The binder covered an exposed strand edge, a neighbouring helix and several loops of YbgC, an acyl-CoA thioester hydrolase from Nitrospirota. All structures and effects on binding described here were computed, not measured, and may be mistaken.

Target sequence: MEVKIYYEDTDCGGVVYYANYLRYFERARTQYLEERGLSVAALMNEGTVFVVVHAEVEYRSPARYGDTLAIDTVVTDMSAASFTFAHVVKEKNSGRVIVEGSARLAATDGNGKVKRLDKAVVAALESGAPRSR

Starting minibinder, 80 residues: SYEVGIRFRDDGVPEPLEQSGRDARAVFRRIRRQLEEQAPLYTERERRQLEAVIDYFEARAGPPLSPEVWEELRRFDEQR

In silico complex, binder last:
Amino acid sequence: MEVKIYYEDTDCGGVVYYANYLRYFERARTQYLEERGLSVAALMNEGTVFVVVHAEVEYRSPARYGDTLAIDTVVTDMSAASFTFAHVVKEKNSGRVIVEGSARLAATDGNGKVKRLDKAVVAALESGAPRSR
Amino acid sequence: SYEVGIRFRDDGVPEPLEQSGRDARAVFRRIRRQLEEQAPLYTERERRQLEAVIDYFEARAGPPLSPEVWEELRRFDEQR
């Protein structure tokens, strides 16, 4: 996923707000699922909500106004009711690492009860997952 | 419970809370306290931005997972 940086993404010094990377990661996760045939909106309407239960973020270097970011997203782990994404943000032209992140998501029924992943969700995640099951 | 790890370059940021708190608010209070204790490592601007990151996670924290659900998740992690 690519993100062009505009002034609205940055503070007055032209540096991207740290919290914006979390928004980019959330979009990247949604895109990852949609590219593999899963609609997050359809899953929500059917009573499946993914919630973040663990997150890590490491800010390595700043991104600035005018940069284009490349965000790489992969599944690094999966269990019966949860899965983990890893994200790496690089400046597109230089390859400079900007931010690294991970998020473990659990499937819930929207009332705080965790449920097992549907087979369709597992199949979609496995199409891009590392060999670690 | 909920776990958050935040790192800022090589200086480190509060470690993930490995013991799950049943109260997500207690988890985020602890992380904020760690950030305050490490304040000399950060500029005022950096500290405010890290606080906004913590706020983002807290706003998106789901309902606390029951101990039974956490045990099941842990069991499947061990079985993979």
């Amino acid at each position: 996923m690519e993100v062009k940086i505009y002034y609205e993404d940055t503070d007055c010094g032209g540096v991207v707000y740290y919290a914006n990377y979390l928004r980019y990661f959330e979009r990247a996760r949604t895109q990852y699922l949609e590219e593999r045939g899963l609609s997050v909106a359809a899953l929500m309407n059917e009573g499946t909500v993914f919630v973040v239960v663990h997150a890590e973020v490491e800010y390595r270097s700043p991104a600035r106004y005018g940069d284009t970011l490349a965000i790489d997203t992969v599944v690094t782990d999966m269990s019966a009711a949860s899965f983990t994404f890893a994200h790496v943000v690089k400046e597109k032209n230089s390859g400079r690492v900007i931010v690294e992140g991970s998020a473990r998501l659990a499937a819930t029924d929207g009332n705080g009860k965790v449920k097992r992943l549907d087979k369709a969700v597992v199949a979609a995640l496995e199409s891009g997952a590392p060999r670690s099951r | 419970s909920y776990e958050v790890g935040i790192r800022f370059r090589d200086d480190g940021v509060p470690e993930p809370l490995e013991q799950s708190g049943r109260d997500a608010r207690a988890v985020f209070r602890r992380i904020r306290r760690q950030l305050e204790e490490q304040a000399p490592l950060y500029t005022e601007r950096e500290r405010r931005q890290l606080e906004a990151v913590i706020d983002y996670f807290e706003a998106r924290a789901g309902p606390p997972l029951s101990p039974e659900v956490w045990e099941e998740l842990r069991r499947f992690d061990e079985q993979r």

The binder's first strand paired with the target strand running from Val53 to Tyr59. Its second helix lay across target Tyr18, Leu22 and Glu26, and its third reached target Ala80, Arg104 and Arg116. Each mutant was built on and compared with the reference, the best design up to that point.

Valine in place of binder Ile6, with tyrosine in place of Leu73, ranked worse. Ile6 had rested on target Val57, while Leu73 only grazed target Ala81, Ser82 and Arg104. The mutant could not be placed reliably, leaving the cause open.

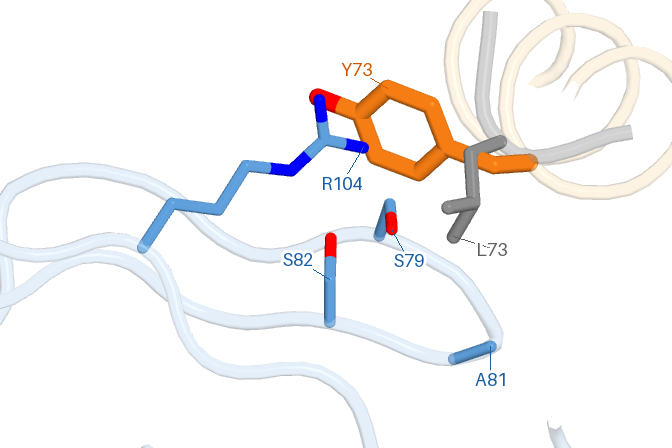
Tyrosine (orange) in place of binder Leu73 (gray), overlaid on the earlier pose near target Ala81, Ser82 and Arg104 (blue). In every panel, a dashed line is a polar contact in that particular model; a bond that most other predictions lack is treated as absent in the text.

Methionine in place of Gln49, in the binder's second helix, gave a predicted loss. Glutamine had lain against target Tyr17 and Tyr18 and hydrogen-bonded to the Tyr18 backbone. No dependable pose emerged, but losing the amide that made this bond was a plausible cause.

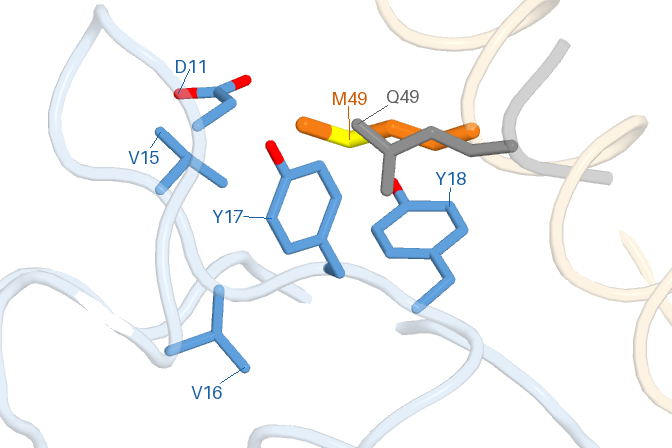
Methionine in place of binder Gln49, beside target Tyr17 and Tyr18.

Arginine in place of binder Tyr2, with leucine in place of Arg80, was inferior by the score. Tyr2 had leaned on target Val53, whereas the terminal Arg80 hardly met the target. That cast suspicion on position 2, although the substitutions were not separated and the mutant's placement was uncertain.

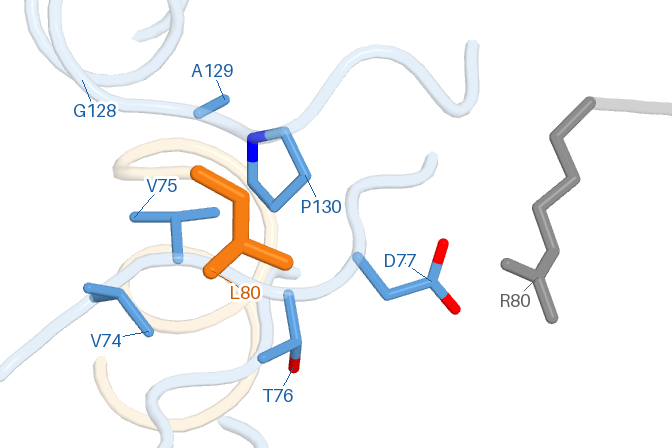
Leucine in place of binder Arg80, overlaid on the earlier pose near target Thr76, Asp77 and Pro130.

Aspartate in place of Val69, in the binder's third helix, brought a large predicted gain and became the reference. Valine had only brushed target Val114. Aspartate settled against target Lys113 and Val114 and hydrogen-bonded to the Val114 backbone, suggesting that this loop offered a polar partner which a hydrocarbon side chain could not use.

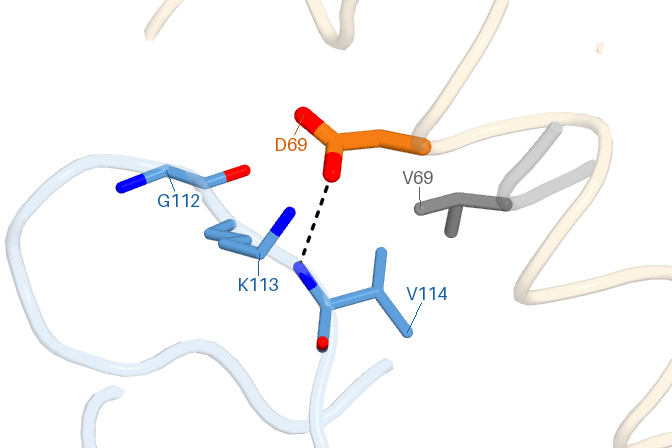
Aspartate in place of binder Val69, beside target Gly112, Lys113 and Val114.

Methionine in place of binder Glu3, with valine in place of Trp70, ranked far worse. Glu3 had hydrogen-bonded to target His54 and paired its backbone with target Val53 and Ala55; methionine scarcely reached that strand. Val70 lost the tryptophan's contact with target Val53, and binder Gly5 lost a backbone bond to target Val57. Either substitution could have loosened the strand pairing.

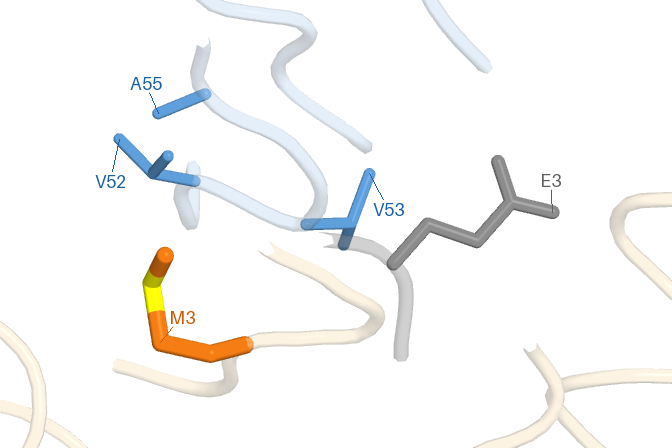
Methionine in place of binder Glu3, with the old binder overlaid on the new pose near target Val53 and Ala55.

Glutamate in place of binder Ile6 was expected to reduce affinity sharply. In the reference, this strand residue touched target Val57 and Tyr59. The mutant had no trustworthy pose, but a charge would probably be costly against those largely nonpolar side chains.

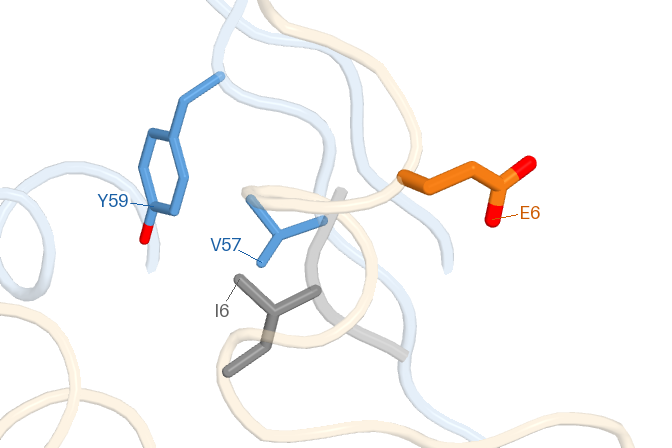
Glutamate in place of binder Ile6, overlaid on the earlier pose beside target Val57 and Tyr59.

A mutant with leucine in place of Phe8, alanine in place of Leu50 and valine in place of Tyr56 ranked worse. Leu8 kept the contacts with target Tyr18 and Tyr59, but Ala50 no longer reached Tyr18. Val56 retained target Leu22 while losing Arg23 and the hydrogen bond to Glu26. The two shortened helix side chains seemed the likelier causes.

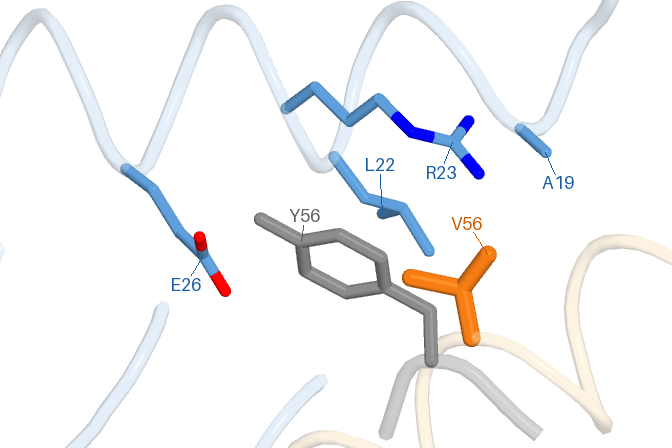
Valine in place of binder Tyr56, near target Leu22, Arg23 and Glu26.

Leucine in place of Phe76, in the binder's third helix, left the ranking about level and was not kept. Leucine still met target Ala80, Ala81 and Arg116 but gave up Val114 and Lys115. New hydrogen bonds from binder Asp10 to target Tyr18 and Tyr59 may have compensated.

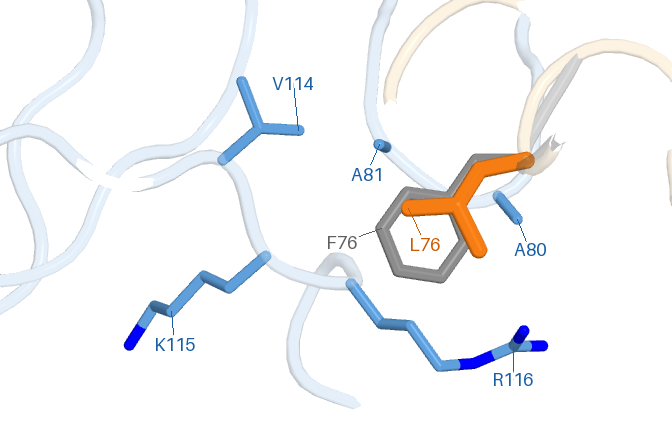
Leucine in place of binder Phe76, among target Ala80, Ala81, Val114 and Arg116.

Tyrosine in place of binder Gln49, with arginine in place of Leu73, produced a large predicted loss. The glutamine that bonded to target Tyr18 was gone, and a positive charge replaced a leucine that had nestled among target Ala81, Arg104, Ala106 and Val114. Repulsion from Arg104 was possible, though no reliable pose supported it.

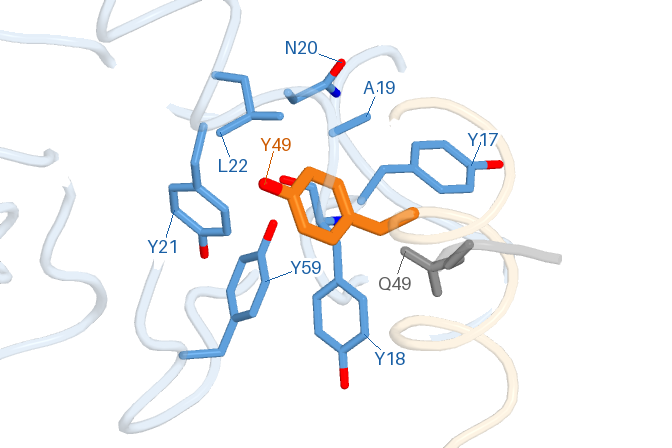
Tyrosine in place of binder Gln49, overlaid on the earlier pose near target Tyr17, Tyr18 and Ala19.

With leucine in place of Tyr56 and lysine in place of Asp69, the binder was far inferior by the score. The old side chains had hydrogen-bonded to target Glu26 and the Val114 backbone, respectively. Lysine might also have been repelled by target Lys113, but the mutant's position was too uncertain to tell.

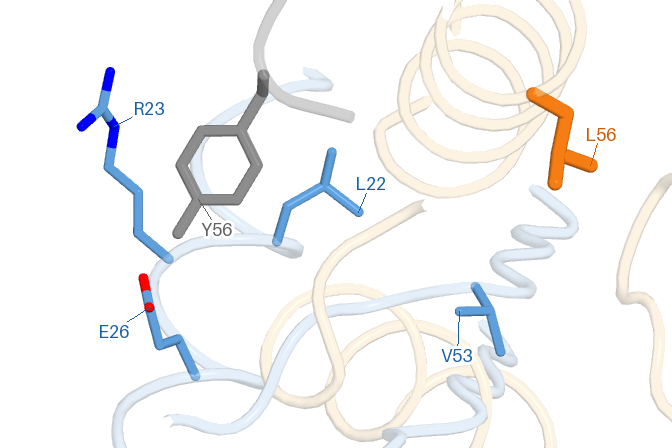
Leucine in place of binder Tyr56, overlaid on the earlier pose near target Leu22, Arg23 and Glu26.

Lysine in place of binder Arg7, glutamine in place of Leu73 and asparagine in place of Asp77 together ranked far worse. Arg7 had formed a salt bridge with target Glu56, and Asp77 another with target Arg104. Disturbing these pairs while making position 73 polar could explain the result, although no credible complex was obtained.

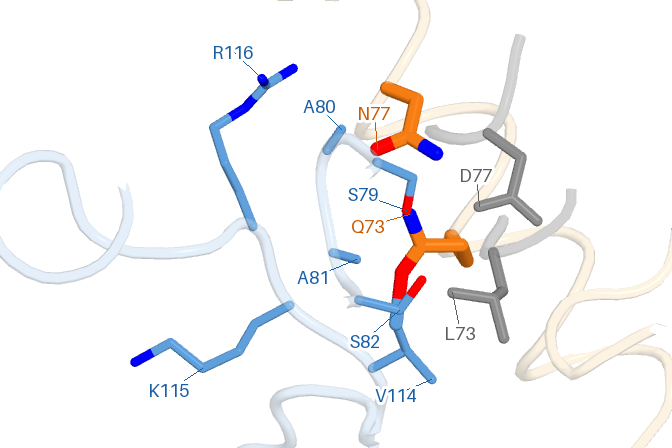
Glutamine in place of binder Leu73 and asparagine in place of Asp77, near target Ser79, Ala81 and Val114.

Leucine in place of binder Asp10, methionine in place of Phe57 and leucine in place of Phe76 were together expected to enhance affinity greatly, and all entered the reference. Asp10 had lacked a steady contact, whereas Leu10 lay against the rings of target Tyr18 and Tyr59. Met57 kept only target Leu22, losing Ala55 and Val57, and Leu76 kept target Lys115 and Arg116.

The pose also shifted: binder Gly5 and Arg7 gained backbone bonds to target Val53 and Ala55, respectively, while binder Glu3 left target His54. Since Leu76 alone had been neutral, the hydrophobic contact at position 10 and the altered pairing were plausible sources of the gain, but neither was isolated.

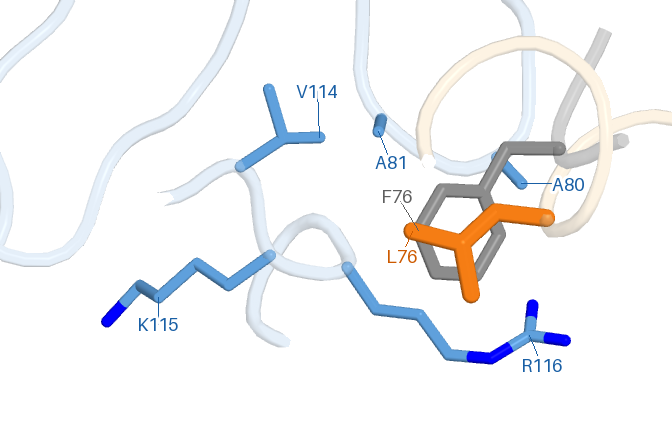
Leucine in place of binder Phe76, near target Ala80, Lys115 and Arg116.

Arginine in place of binder Tyr56, isoleucine in place of Leu73 and glutamate in place of Gln79 made little difference by the score, so the reference stood. Glu79 turned a hydrogen bond with target Arg116 into a salt bridge. Arg56 preserved contact with target Leu22 and Arg23 but brought like charges together, and Ile73 lost target Ala81. These effects may have cancelled.

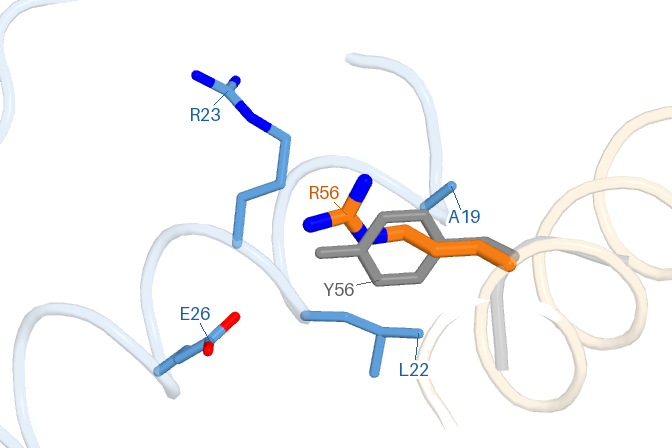
Arginine in place of binder Tyr56, beside target Leu22, Arg23 and Glu26.

Valine in place of binder Glu46, with methionine in place of Trp70, led to a predicted loss. Position 46 only skimmed target Tyr18 with either side chain, while Met70 failed to hold the tryptophan's contact with target Val53. As with Val70 earlier, this hinted that the large ring mattered, though it was never replaced alone.

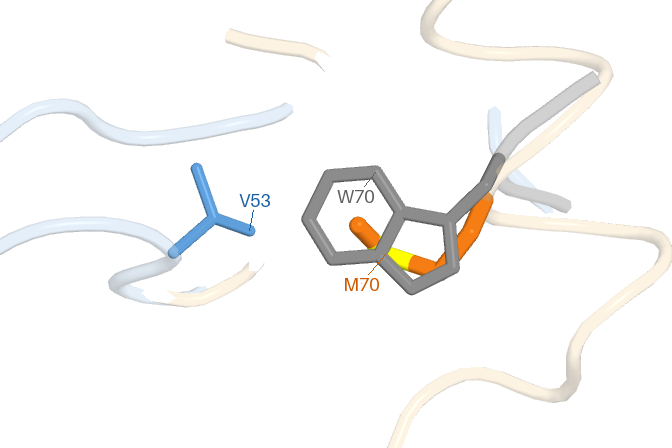
Methionine in place of binder Trp70, near target Val53.

Isoleucine in place of binder Phe8, with glutamine in place of Asp69, was superior by the score and became the reference. Ile8 touched target Tyr59 as well as Val57, the phenylalanine's only partner in the shifted pose. Gln69 restored the hydrogen bond to the target Val114 backbone, which aspartate no longer made, and binder Tyr56 regained its bond to target Glu26. Either substitution or both could have been responsible.

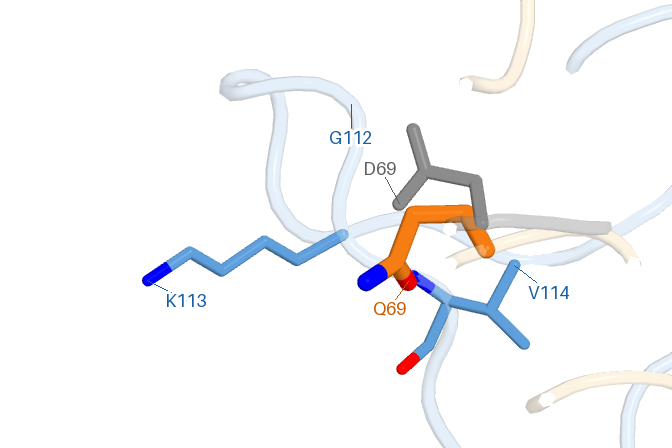
Glutamine in place of binder Asp69, beside target Gly112, Lys113 and Val114.

Valine in place of Gly5, in the binder's first strand, ranked about the same and was not adopted. The backbone bonds to target Val53 and Ala55 persisted, and the added contact with target His54 brought no evident benefit.

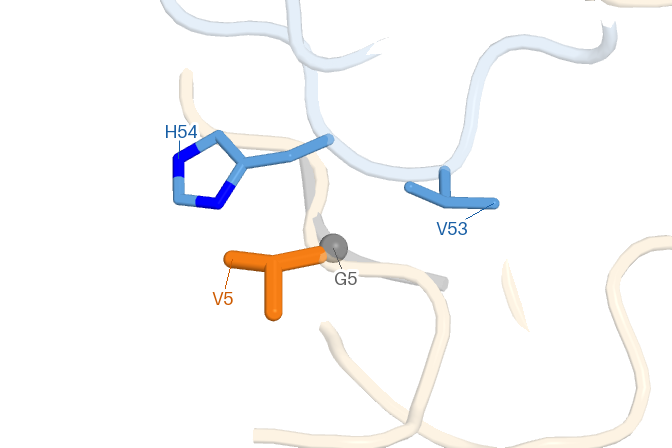
Valine in place of binder Gly5, beside target Val53 and His54.

The best design overall carried Ile8, Leu10, Met57, Gln69 and Leu76, and ranked far better than the start, with a confidently predicted interface.

Its sequence: SYEVGIRIRLDGVPEPLEQSGRDARAVFRRIRRQLEEQAPLYTERERRQLEAVIDYMEARAGPPLSPEQWEELRRLDEQR

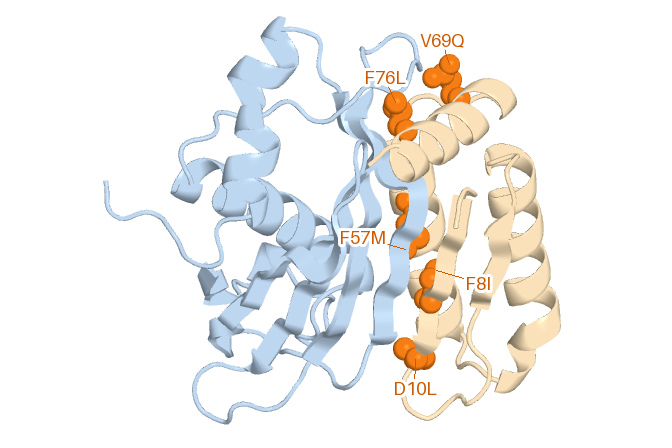
The whole final complex, with the target pale blue, the binder pale orange and side chains that differ from the start as orange spheres.

The predictions favored a binder strand paired through positions 5, 7, 9 and 11 with the target backbone from Val53 to Tyr59, with hydrophobic side chains at binder positions 8 and 10 covering target Val57, Tyr59 and Tyr18. In the second helix, they favored Gln49 for its bond to the target Tyr18 backbone and a long side chain such as tyrosine at position 56 across target Leu22 and Arg23. Binder Arg45 and Arg60, never varied, formed salt bridges with target Asp11 and Glu26.

In the third helix, the preferred pattern was a hydrogen-bond acceptor at position 69 for the target Val114 backbone, tryptophan at 70 against target Val53, an aliphatic residue at 73 and aspartate at 77; position 76 accepted leucine or phenylalanine. The clearest things to avoid, each tested alone, were glutamate at binder position 6, methionine at 49 and valine at 69. Combined substitutions argued more tentatively against shortening positions 50 and 56, replacing Trp70, or putting a positive charge at 69 or 73, near target Lys113 and Arg104.